Q: How does an antibody grip a surface where acidic and basic side chains lie close together, mixed with exposed backbone and a few hydrophobic groups?

A: It has to complement each patch without repelling the next, and repay the cost of stripping water from polar groups. That is the problem at this site on the bacterial enzyme 2-amino-4-hydroxy-6-hydroxymethyldihydropteridine pyrophosphokinase. The structures and binding outcomes here are all predictions, with no measurements behind them.

Q: The target sequence is: MKRQVIVAVVYLSIGSNMDDPEGSVAGAIGEILKDEGVELIGQGGYYETEPQGKLDQPWFVNTAVALKVDFSAGAALDKIKEIENKMGRKRSVKWGPRKIDIDIIFYDDLIVDTADLKIPHPLAAERRFVLRPLKDIDPDLTHPQLGKTVSELLNEIPEGRQRMRKIEAP

The starting antibody Fv is: VH: EVQLEQSGAELMKPGASVKISCKATGYAVTDFQMEWIKQRPGHSLEWIGEIDPEEGETYYNEKVKGKVTFTADASSNTAYMQLSSLTSEDSAVYYCARIDQLSAYWGQGTTLTVSS VL: DIELTQSPATLSVTPGDSVSLSCRASQSVVNQFHWYQQKSHESPRLLIKYASRLDSGIPSRFSGSGSGTDFTLSINSVETEDFGVYFCQQLRSSPTTFGGGTKLDIK

A model of the two together, with the target as the first chain:
């Protein structure tokens, strides 16, 4: 019997700006870790972060995790979508349910560009709220397309842009 | 438990300099930003600025430009605020604080009196 | 700078009364907003975070409401230990700013 043995490292960015955002982010990590095919191998600090684009929404809480997984990148996306649905994605700011955003940033050094899945995440290199928690995990983590480390990419974001502040882990 | 313990009251003459310390317990002082806040009698609380643990960056209220310097020392787990060229306008209680959207930890305050 | 205007400046009450304190911001701070209690010769004590979330260890007679520019701190059945000064703070913009305070006095 031939079995494929998948061992990959996945980096996720996790964020929320609803009600109890730090609790929602921690809860999402808890849901992720219920999967027997997942091992937590690193976690970034928690950060309160300035919203991108729309100024009339609450600040986010963001973190990152590194996971050792035994499933494909496509399966990772499916599992993430299921968790986001379970935790109630928001569609309206007025009466919305809790909102959680989970993004795949890296899956090993894989490059995927399909309609449904883009790895590395296309905006990761420009987002302080993605890069800063990843730097906590591994400052030398290298973007497979750009050939730059997370540390180098973070330093390229202009000062005074995308404000953020470290907070206590919940 | 997170605690911020400040140095004792200071009585200073105009033109002098003073350094106020803020010792952290329960966390490493370099892991989180530290705020400094002034409260004069009969006035509101006034933000002086902050020191950010990322590369030791400092941000000052424009109103105190050139008067204040923030530092932090990892080995003693202590943050410092130095005030220079003291005047009677500097007489106040000064607080160090660690404040974000989820928490606020305040030092006990340091009373500074500047009197000729 | 975002200005915070607190009213009233002083409120005199008898223990057991219920009260509401107001804070108005000069521009929206959404919910990035704290309430503090400060007793004589003490540092501020965090009561309410995120405009409406009670901090750990704060009695349930305290509550906060509002978002955007208009915020309210309510104390249901004031107790003798509640007398002091109450401050609001916005954390939306640097510099962070504070209201002028409301003094809660015994009648």
């Amino acid at each position: 019997m031939k079995r494929q043995v998948i061992v990959a490292v996945v980096y996720l960015s996790i964020g929320s700006n609803m009600d109890d955002p730090e609790g929602s982010v921690a809860g999402a990590i808890g849901e992720i870790l219920k999967d027997e095919g997942v091992e937590l191998i690193g976690q970034g600090g928690y950060y309160e972060t300035e919203p991108q684009g729309k100024l009339d929404q609450p600040w986010f809480v963001n973190t990152a995790v590194a996971l050792k997984v035994d499933f494909s990148a496509g399966a990772a996306l499916d599992k993430i979508k299921e968790i986001e649905n379970k935790m109630g994605r928001k569609r309206s700011v007025k009466w919305g349910p809790r909102k959680i955003d989970i993004d795949i940033i890296f899956y090993d050094d894989l490059i995927v560009d399909t309609a449904d899945l883009k790895i590395p995440h296309p905006l990761a290199a420009e987002r302080r709220f993605v890069l800063r928690p990843l730097k906590d995990i591994d400052p030398d983590l290298t973007h497979p397309q750009l050939g730059k480390t997370v540390s180098e990419l973070l330093n390229e974001i202009p000062e005074g842009r995308q404000r953020m502040r470290k907070i206590e882990a919940p | 438990e997170v605690q911020l313990e400040q140095s004792g009251a200071e009585l200073m003459k105009p033109g002098a300099s003073v350094k106020i310390s803020c010792k952290a317990t329960g966390y490493a002082v370099t892991d989180f930003q530290m705020e400094w806040i002034k409260q004069r009698p009969g006035h509101s609380l006034e933000w002086i600025g902050e020191i950010d643990p990322e590369e030791g960056e400092t941000y000052y209220n424009e109103k105190v430009k050139g008067k204040v310097t923030f530092t932090a020392d990892a080995s003693s787990n202590t943050a410092y605020m130095q005030l220079s060229s003291l005047t009677s306008e500097d007489s106040a209680v000064y607080y160090c604080a660690r404040i974000d959207q989820l928490s606020a930890y305040w030092g006990q305050g340091t009373t500074l009196t500047v009197s000729s | 700078d975002i200005e915070l205007t607190q009213s009233p400046a002083t409120l005199s009450v008898t223990p057991g009364d219920s009260v509401s304190l107001s804070c108005r911001a000069s521009q929206s701070v959404v919910n990035q907003f704290h309430w503090y209690q400060q007793k004589s010769h003490e540092s501020p004590r965090l009561l309410i975070k995120y405009a409406s979330r009670l901090d750990s260890g704060i009695p349930s007679r305290f509550s906060g409401s509002g978002s955007g520019t208009d915020f309210t701190l309510s104390i249901n059945s004031v107790e003798t230990e509640d007398f002091g000064v109450y401050f609001c703070q916005q954390l939306r913009s640097s510099p962070t700013t504070f209201g002028g305070g409301t003094k809660l006095d015994i009648k």

How are the residues labelled?

A: Numbering runs sequentially along each chain, not by an antibody scheme. Binder residues carry VH or VL, and all others belong to the target.

Q: What happens to binding with asparagine in place of VH Gln33 and phenylalanine in place of VL Val30?

A: Predicted binding increases, making this the best design so far. In CDR-L1, the valine meets only the target's Pro58, whereas the ring also covers Asp56 and Gln57. The shorter asparagine in CDR-H1 eases away from Arg165. VH Glu50 and VH Glu55 gain salt bridges to Arg163 and Arg132, respectively. Broader packing plausibly helps, but neither replacement is tested alone.

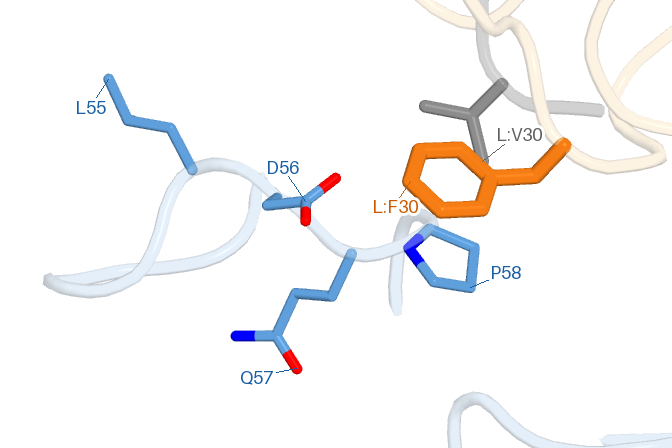
Phenylalanine in place of VL Val30 beside Leu55 to Pro58, with the old side chain gray, the new one orange and target residues blue. Throughout, dashed lines are the polar contacts of just the one model drawn; the text follows the consensus of the predictions, so the two can differ.

Q: With tyrosine in place of both VH Phe32 and VL Arg92, and threonine in place of VL Gln32, how does the variant compare?

A: It is predicted to bind worse than the best design so far. VL Gln32 rests against Pro58 and Trp59 and hydrogen-bonds to the Trp59 backbone, while threonine makes no lasting contact, perhaps for lack of reach. The VH tyrosine also loses contact with Glu168, and the VL tyrosine a hydrogen bond to Leu55, so the blame may be shared.

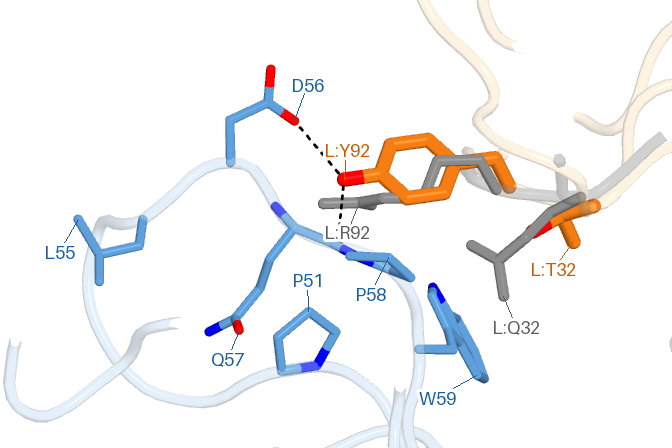
Tyrosine in place of VL Arg92 and threonine in place of VL Gln32, near Leu55 to Trp59.

Q: Would skipping glutamate in place of VH Phe32, with isoleucine in place of VL Tyr50, mean missing a better binder?

A: No, predicted binding declines sharply. The phenylalanine lies across Lys166, Ile167 and Glu168, and the tyrosine against Pro21. Removing both rings and putting an acid near Glu168 could be costly, but the variant cannot be placed reliably, so its contacts are unknown.

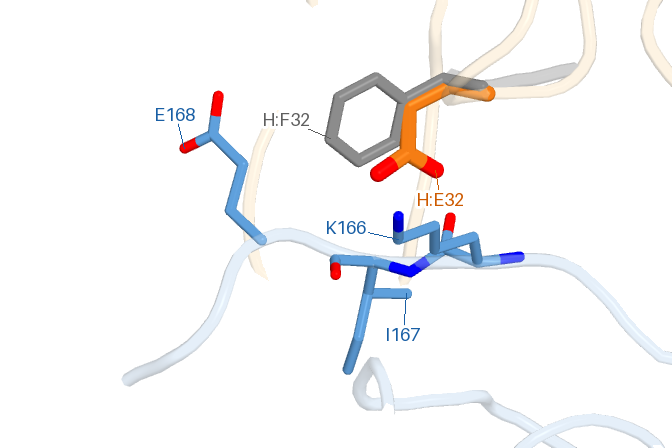
Glutamate in place of VH Phe32, laid onto the earlier design's pose beside Lys166, Ile167 and Glu168.

Q: What would you expect from leucine in place of VH Arg98 and valine in place of VL Phe30?

A: The prediction is much weaker binding. This removes the charge that pairs CDR-H3 with Glu168 and the ring that covers Asp56 to Pro58. Either loss could matter, and there is no dependable structure to say more.

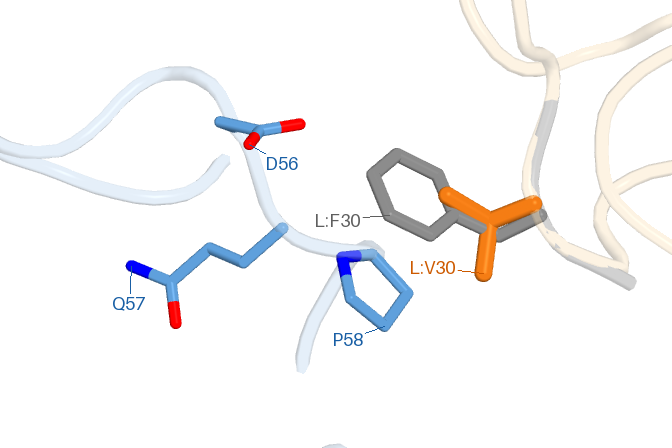
Valine in place of VL Phe30, laid onto the earlier design's pose beside Asp56, Gln57 and Pro58.

Q: Which is predicted to bind more strongly, the best design so far or a variant with isoleucine in place of VH Leu102 and lysine in place of VL Ser94?

A: The best design so far, by a wide predicted margin. Its leucine touches Glu22 and its serine grazes Arg163. Lysine might repel that arginine, but the variant's position on the target is too uncertain for contacts to explain the result.

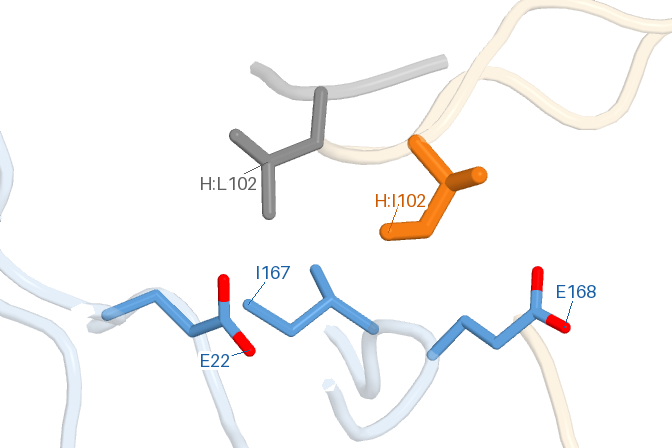
Isoleucine in place of VH Leu102, with Glu22, Ile167 and Glu168.

Q: Plainly, does tyrosine in place of VH Glu35, with leucine in place of VH Tyr105, help or harm?

A: It harms predicted binding. VH Glu35 has no steady contact in the best design so far, and the new tyrosine hydrogen-bonds to Arg165. However, VH Glu50 loses its salt bridge to that arginine, and the leucine gives up a faint contact with Glu168. A neutral hydrogen bond may be a poor exchange for negative charge near Arg165.

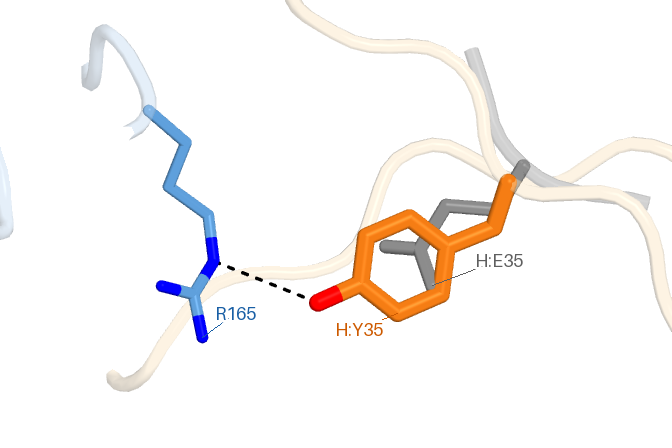
Tyrosine in place of VH Glu35, beside Arg165.

Q: What happens with asparagine in place of VH Asp100 and glutamate in place of VL Thr96?

A: Computed binding increases, and both replacements carry forward. The aspartate sits near the like-charged Glu48. Asparagine removes that charge and, being a donor, hydrogen-bonds to Glu168 and the Lys166 backbone while still touching Ile167. In CDR-L3, a threonine with no stable partner becomes a glutamate that pairs with Arg163 and Arg165. Both appear to suit the local charge, so neither takes sole credit.

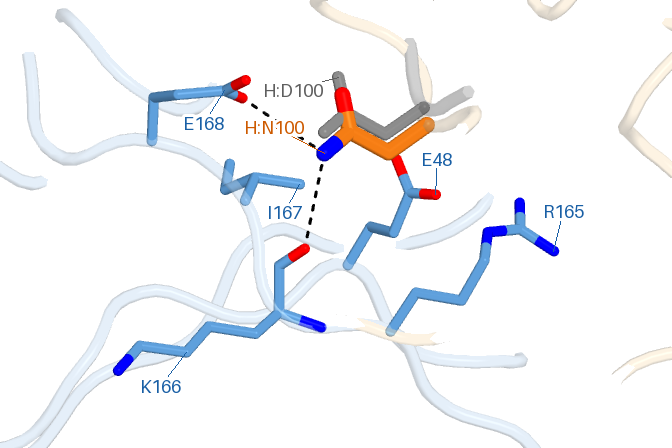
Asparagine in place of VH Asp100, with Glu48 and Arg165 to Glu168.

Q: How does binding compare with valine in place of VH Tyr59 and glutamate in place of VH Arg98?

A: It is predicted to be far worse. The tyrosine covers Gly160 and Arg163, whereas valine only brushes Arg163. The charge reversal breaks the salt bridge to Glu168, and the hydrogen bonds of nearby VH Asn100 rearrange. Lost packing and a disturbed CDR-H3 probably both contribute.

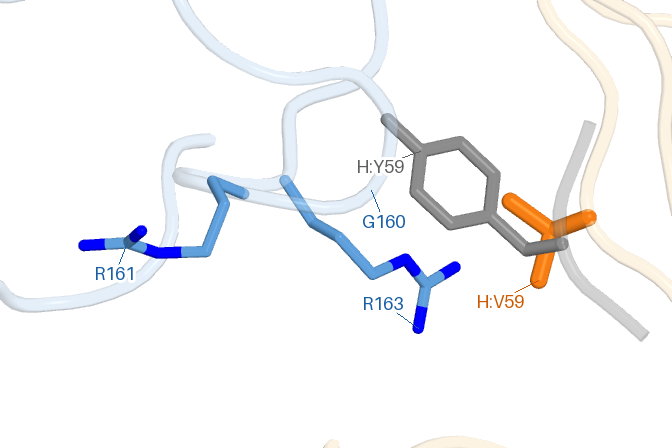
Valine in place of VH Tyr59, with Gly160, Arg161 and Arg163.

Q: Take arginine in place of VH Gln101, tyrosine in place of VL Arg92 and isoleucine in place of VL Ser94. Would skipping that mean missing a better binder?

A: Yes, it is predicted to bind better and becomes the best design so far. Glutamine already hydrogen-bonds to Glu48, but arginine forms a salt bridge there and lays its long chain against Val61 and Ile167. Isoleucine exchanges serine's hydrogen bond to Arg163 for packing. The tyrosine preserves the old arginine's contacts with Leu55, Gln57 and Trp59, which suggests that it was not the main trouble in its earlier combination.

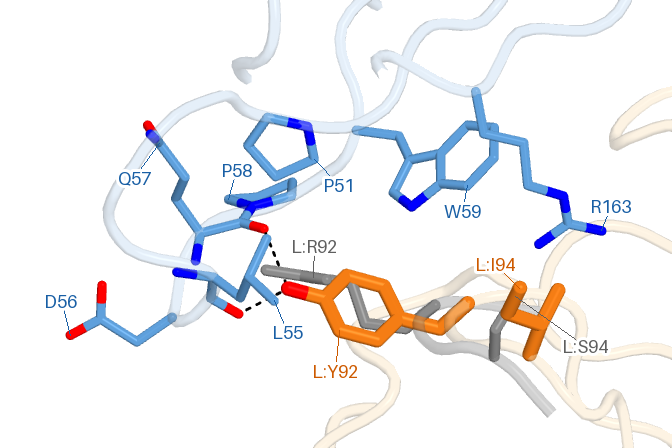
Tyrosine in place of VL Arg92 and isoleucine in place of VL Ser94, with Leu55 to Trp59 and Arg163.

Q: What should lysine in place of VH Arg98 and arginine in place of VH Tyr105 do, if anything?

A: Probably nothing to predicted binding, so the design stays as it is. Lysine keeps the salt bridge to Glu168, and replacing the tyrosine costs only a glancing contact with that residue. Either positive side chain seems able to serve at VH 98.

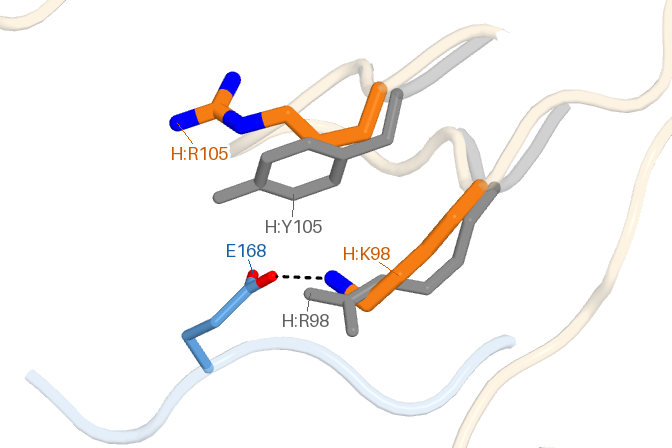
Lysine in place of VH Arg98 and arginine in place of VH Tyr105, with Glu168.

Q: How would you rank tyrosine in place of both VH Phe32 and VL Phe30, plus asparagine in place of VH Thr58, against the best design so far?

A: They look equivalent in the predictions, and nothing carries forward. VL Tyr30 adds hydrogen bonds to Asp56 and the Gln57 backbone. VH Tyr32 keeps Lys166 and Ile167 but loses Glu168, and the asparagine drops a marginal contact with Glu159. The new hydrogen bonds may merely replace those made with water.

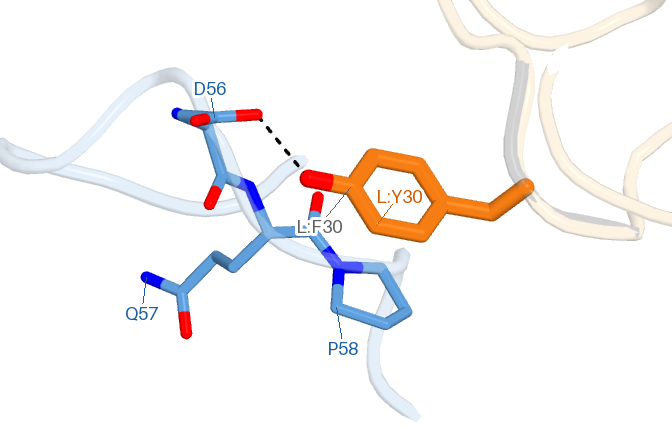
Tyrosine in place of VL Phe30, beside Asp56, Gln57 and Pro58.

Q: Does isoleucine in place of VH Glu57, with asparagine in place of VH Arg101, help or harm?

A: Neither, really, as modelled, so it is not kept. Isoleucine removes a like charge beside Glu159 but sacrifices a salt bridge to Arg128 and a hydrogen bond to Gly160. Asparagine hydrogen-bonds to Glu48 without arginine's charge or wider packing. Contacts with Pro21, Glu22 and the Trp59 backbone appear elsewhere, so gains and losses may cancel.

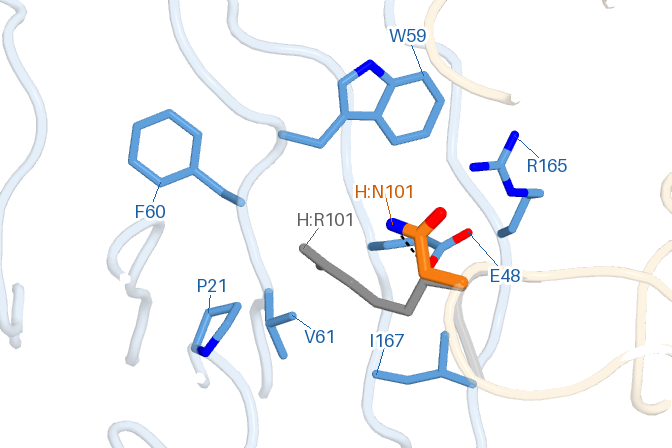
Asparagine in place of VH Arg101, with Glu48, Trp59, Val61 and Ile167.

Q: What happens with serine in place of VH Thr58 and valine in place of VL Tyr50?

A: Predicted binding stays put, as does the design. The old side chains only skim Glu159 and Pro21, respectively, and the new ones make no steady contact. VH Arg101 also loses its salt bridge to Glu48, another hint that this charge pair is dispensable.

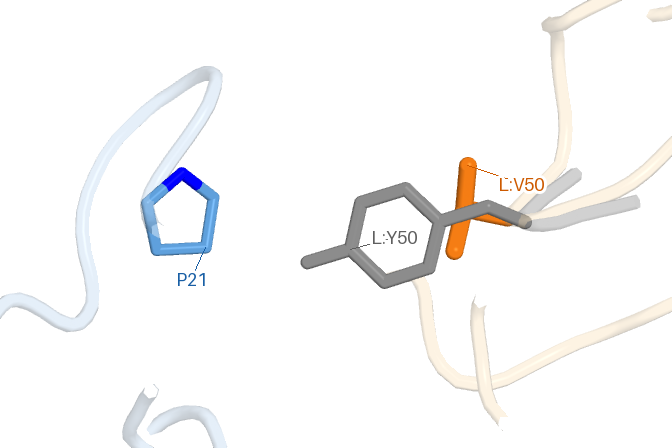
Valine in place of VL Tyr50, near Pro21.

Q: With serine in place of VH Arg98 and alanine in place of VL Tyr92, how does the variant compare?

A: It is expected to bind far worse. Serine abandons the salt bridge to Glu168, and alanine loses the packing against Trp59 and the hydrogen bonds along that loop. The antibody shifts on the target, and new salt bridges from VH Glu54 to Arg132 and Lys166 apparently cannot compensate.

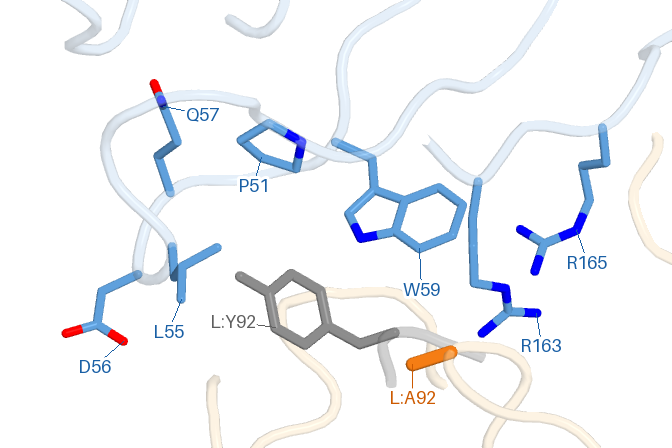
Alanine in place of VL Tyr92, with Leu55, Gln57, Trp59 and Arg163.

Q: Would I miss a better binder by passing over aspartate in place of VH Glu55, with arginine in place of both VH Leu102 and VH Ser103?

A: No, computed binding falls steeply. The shorter acid keeps its salt bridge to Arg132 but loses Lys135. VH Arg102 leaves Ile167 for Glu168 and Pro170, and VH Arg103 loses serine's hydrogen bond to Glu168. Neighbouring hydrogen bonds to Lys166 and Glu48 also go, suggesting that the bulky arginines unseat CDR-H3.

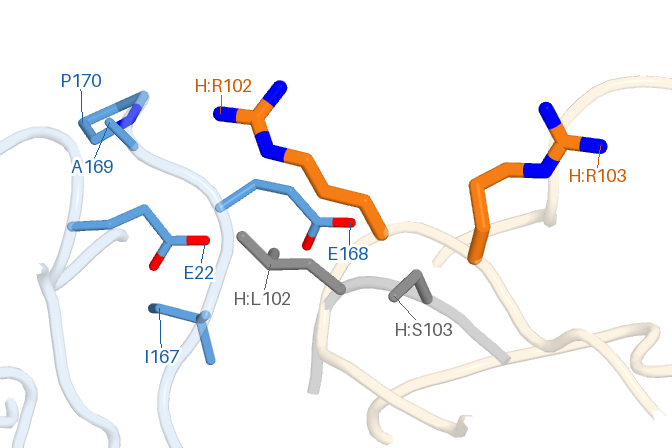
Arginine in place of VH Leu102 and VH Ser103, with Glu22 and Ile167 to Pro170.

Q: What would you expect from phenylalanine in place of VH Leu102, lysine in place of VL Phe30 and tyrosine in place of VL Ile94?

A: Much weaker binding is predicted. Phenylalanine adds contact with Glu22, lysine pairs with Asp56 but leaves Pro58, and tyrosine reaches beyond Arg163 to Trp59 and Arg165. Meanwhile VH Glu50 loses its salt bridge to Arg163, and VH Asn33 its packing against Arg165. Crowding there is possible, but the contacts do not clearly explain so large a drop.

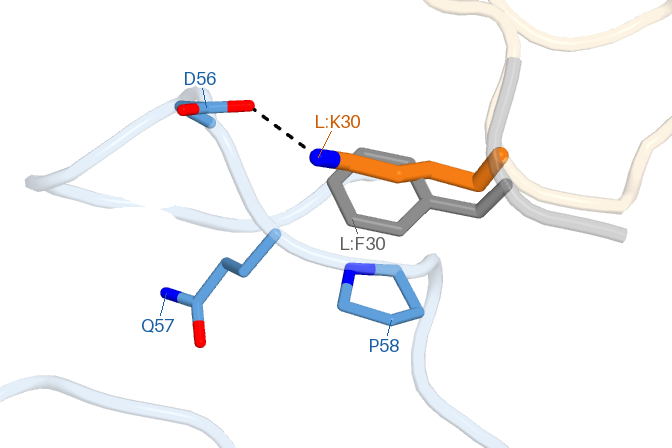
Lysine in place of VL Phe30, beside Asp56, Gln57 and Pro58.

Q: Which design is best overall?

A: The one combining VH Asn33, VH Asn100 and VH Arg101 with VL Phe30, VL Tyr92, VL Ile94 and VL Glu96. It is predicted to bind far better than the start, with a confidently modelled interface.

Its sequence is: VH: EVQLEQSGAELMKPGASVKISCKATGYAVTDFNMEWIKQRPGHSLEWIGEIDPEEGETYYNEKVKGKVTFTADASSNTAYMQLSSLTSEDSAVYYCARINRLSAYWGQGTTLTVSS VL: DIELTQSPATLSVTPGDSVSLSCRASQSVFNQFHWYQQKSHESPRLLIKYASRLDSGIPSRFSGSGSGTDFTLSINSVETEDFGVYFCQQLYSIPETFGGGTKLDIK

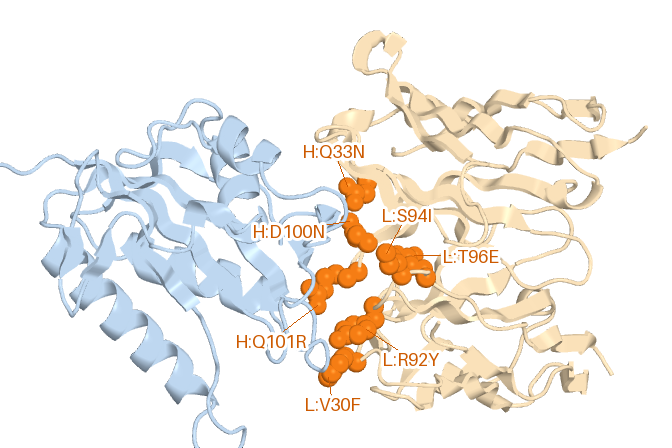
The whole final complex, with the target pale blue, the binder pale orange and side chains that differ from the start as orange spheres.

Q: So what does this target want from a binder?

A: The predictions favor charge matched patch by patch, though grouped replacements make each position's role an inference. Acids at VH 50 and VL 96 suit the Arg163 and Arg165 patch, and glutamate at VH 55 reaches both Arg132 and Lys135. Around Glu168, they favor arginine or lysine at VH 98 and compact, neutral hydrogen bonders at VH 100 and VH 103. VH 101 seems to need a polar partner for Glu48, not necessarily a charged one.

They also favor aromatic rings at VL 30 against Pro58, VH 32 against Lys166 and Ile167, and VH 59 against Gly160 and Arg163. The Trp59 loop is well served by glutamine at VL 32 and tyrosine or arginine at VL 92, while VH 58 and VH 105 look more tolerant.

The changes they disfavor are removing the positive charge at VH 98, shrinking the large packing residues, putting lysine or tyrosine at VL 94, and adding bulk at VH 102 and VH 103. Even an extra salt bridge seems worth little when it comes at the cost of established contacts.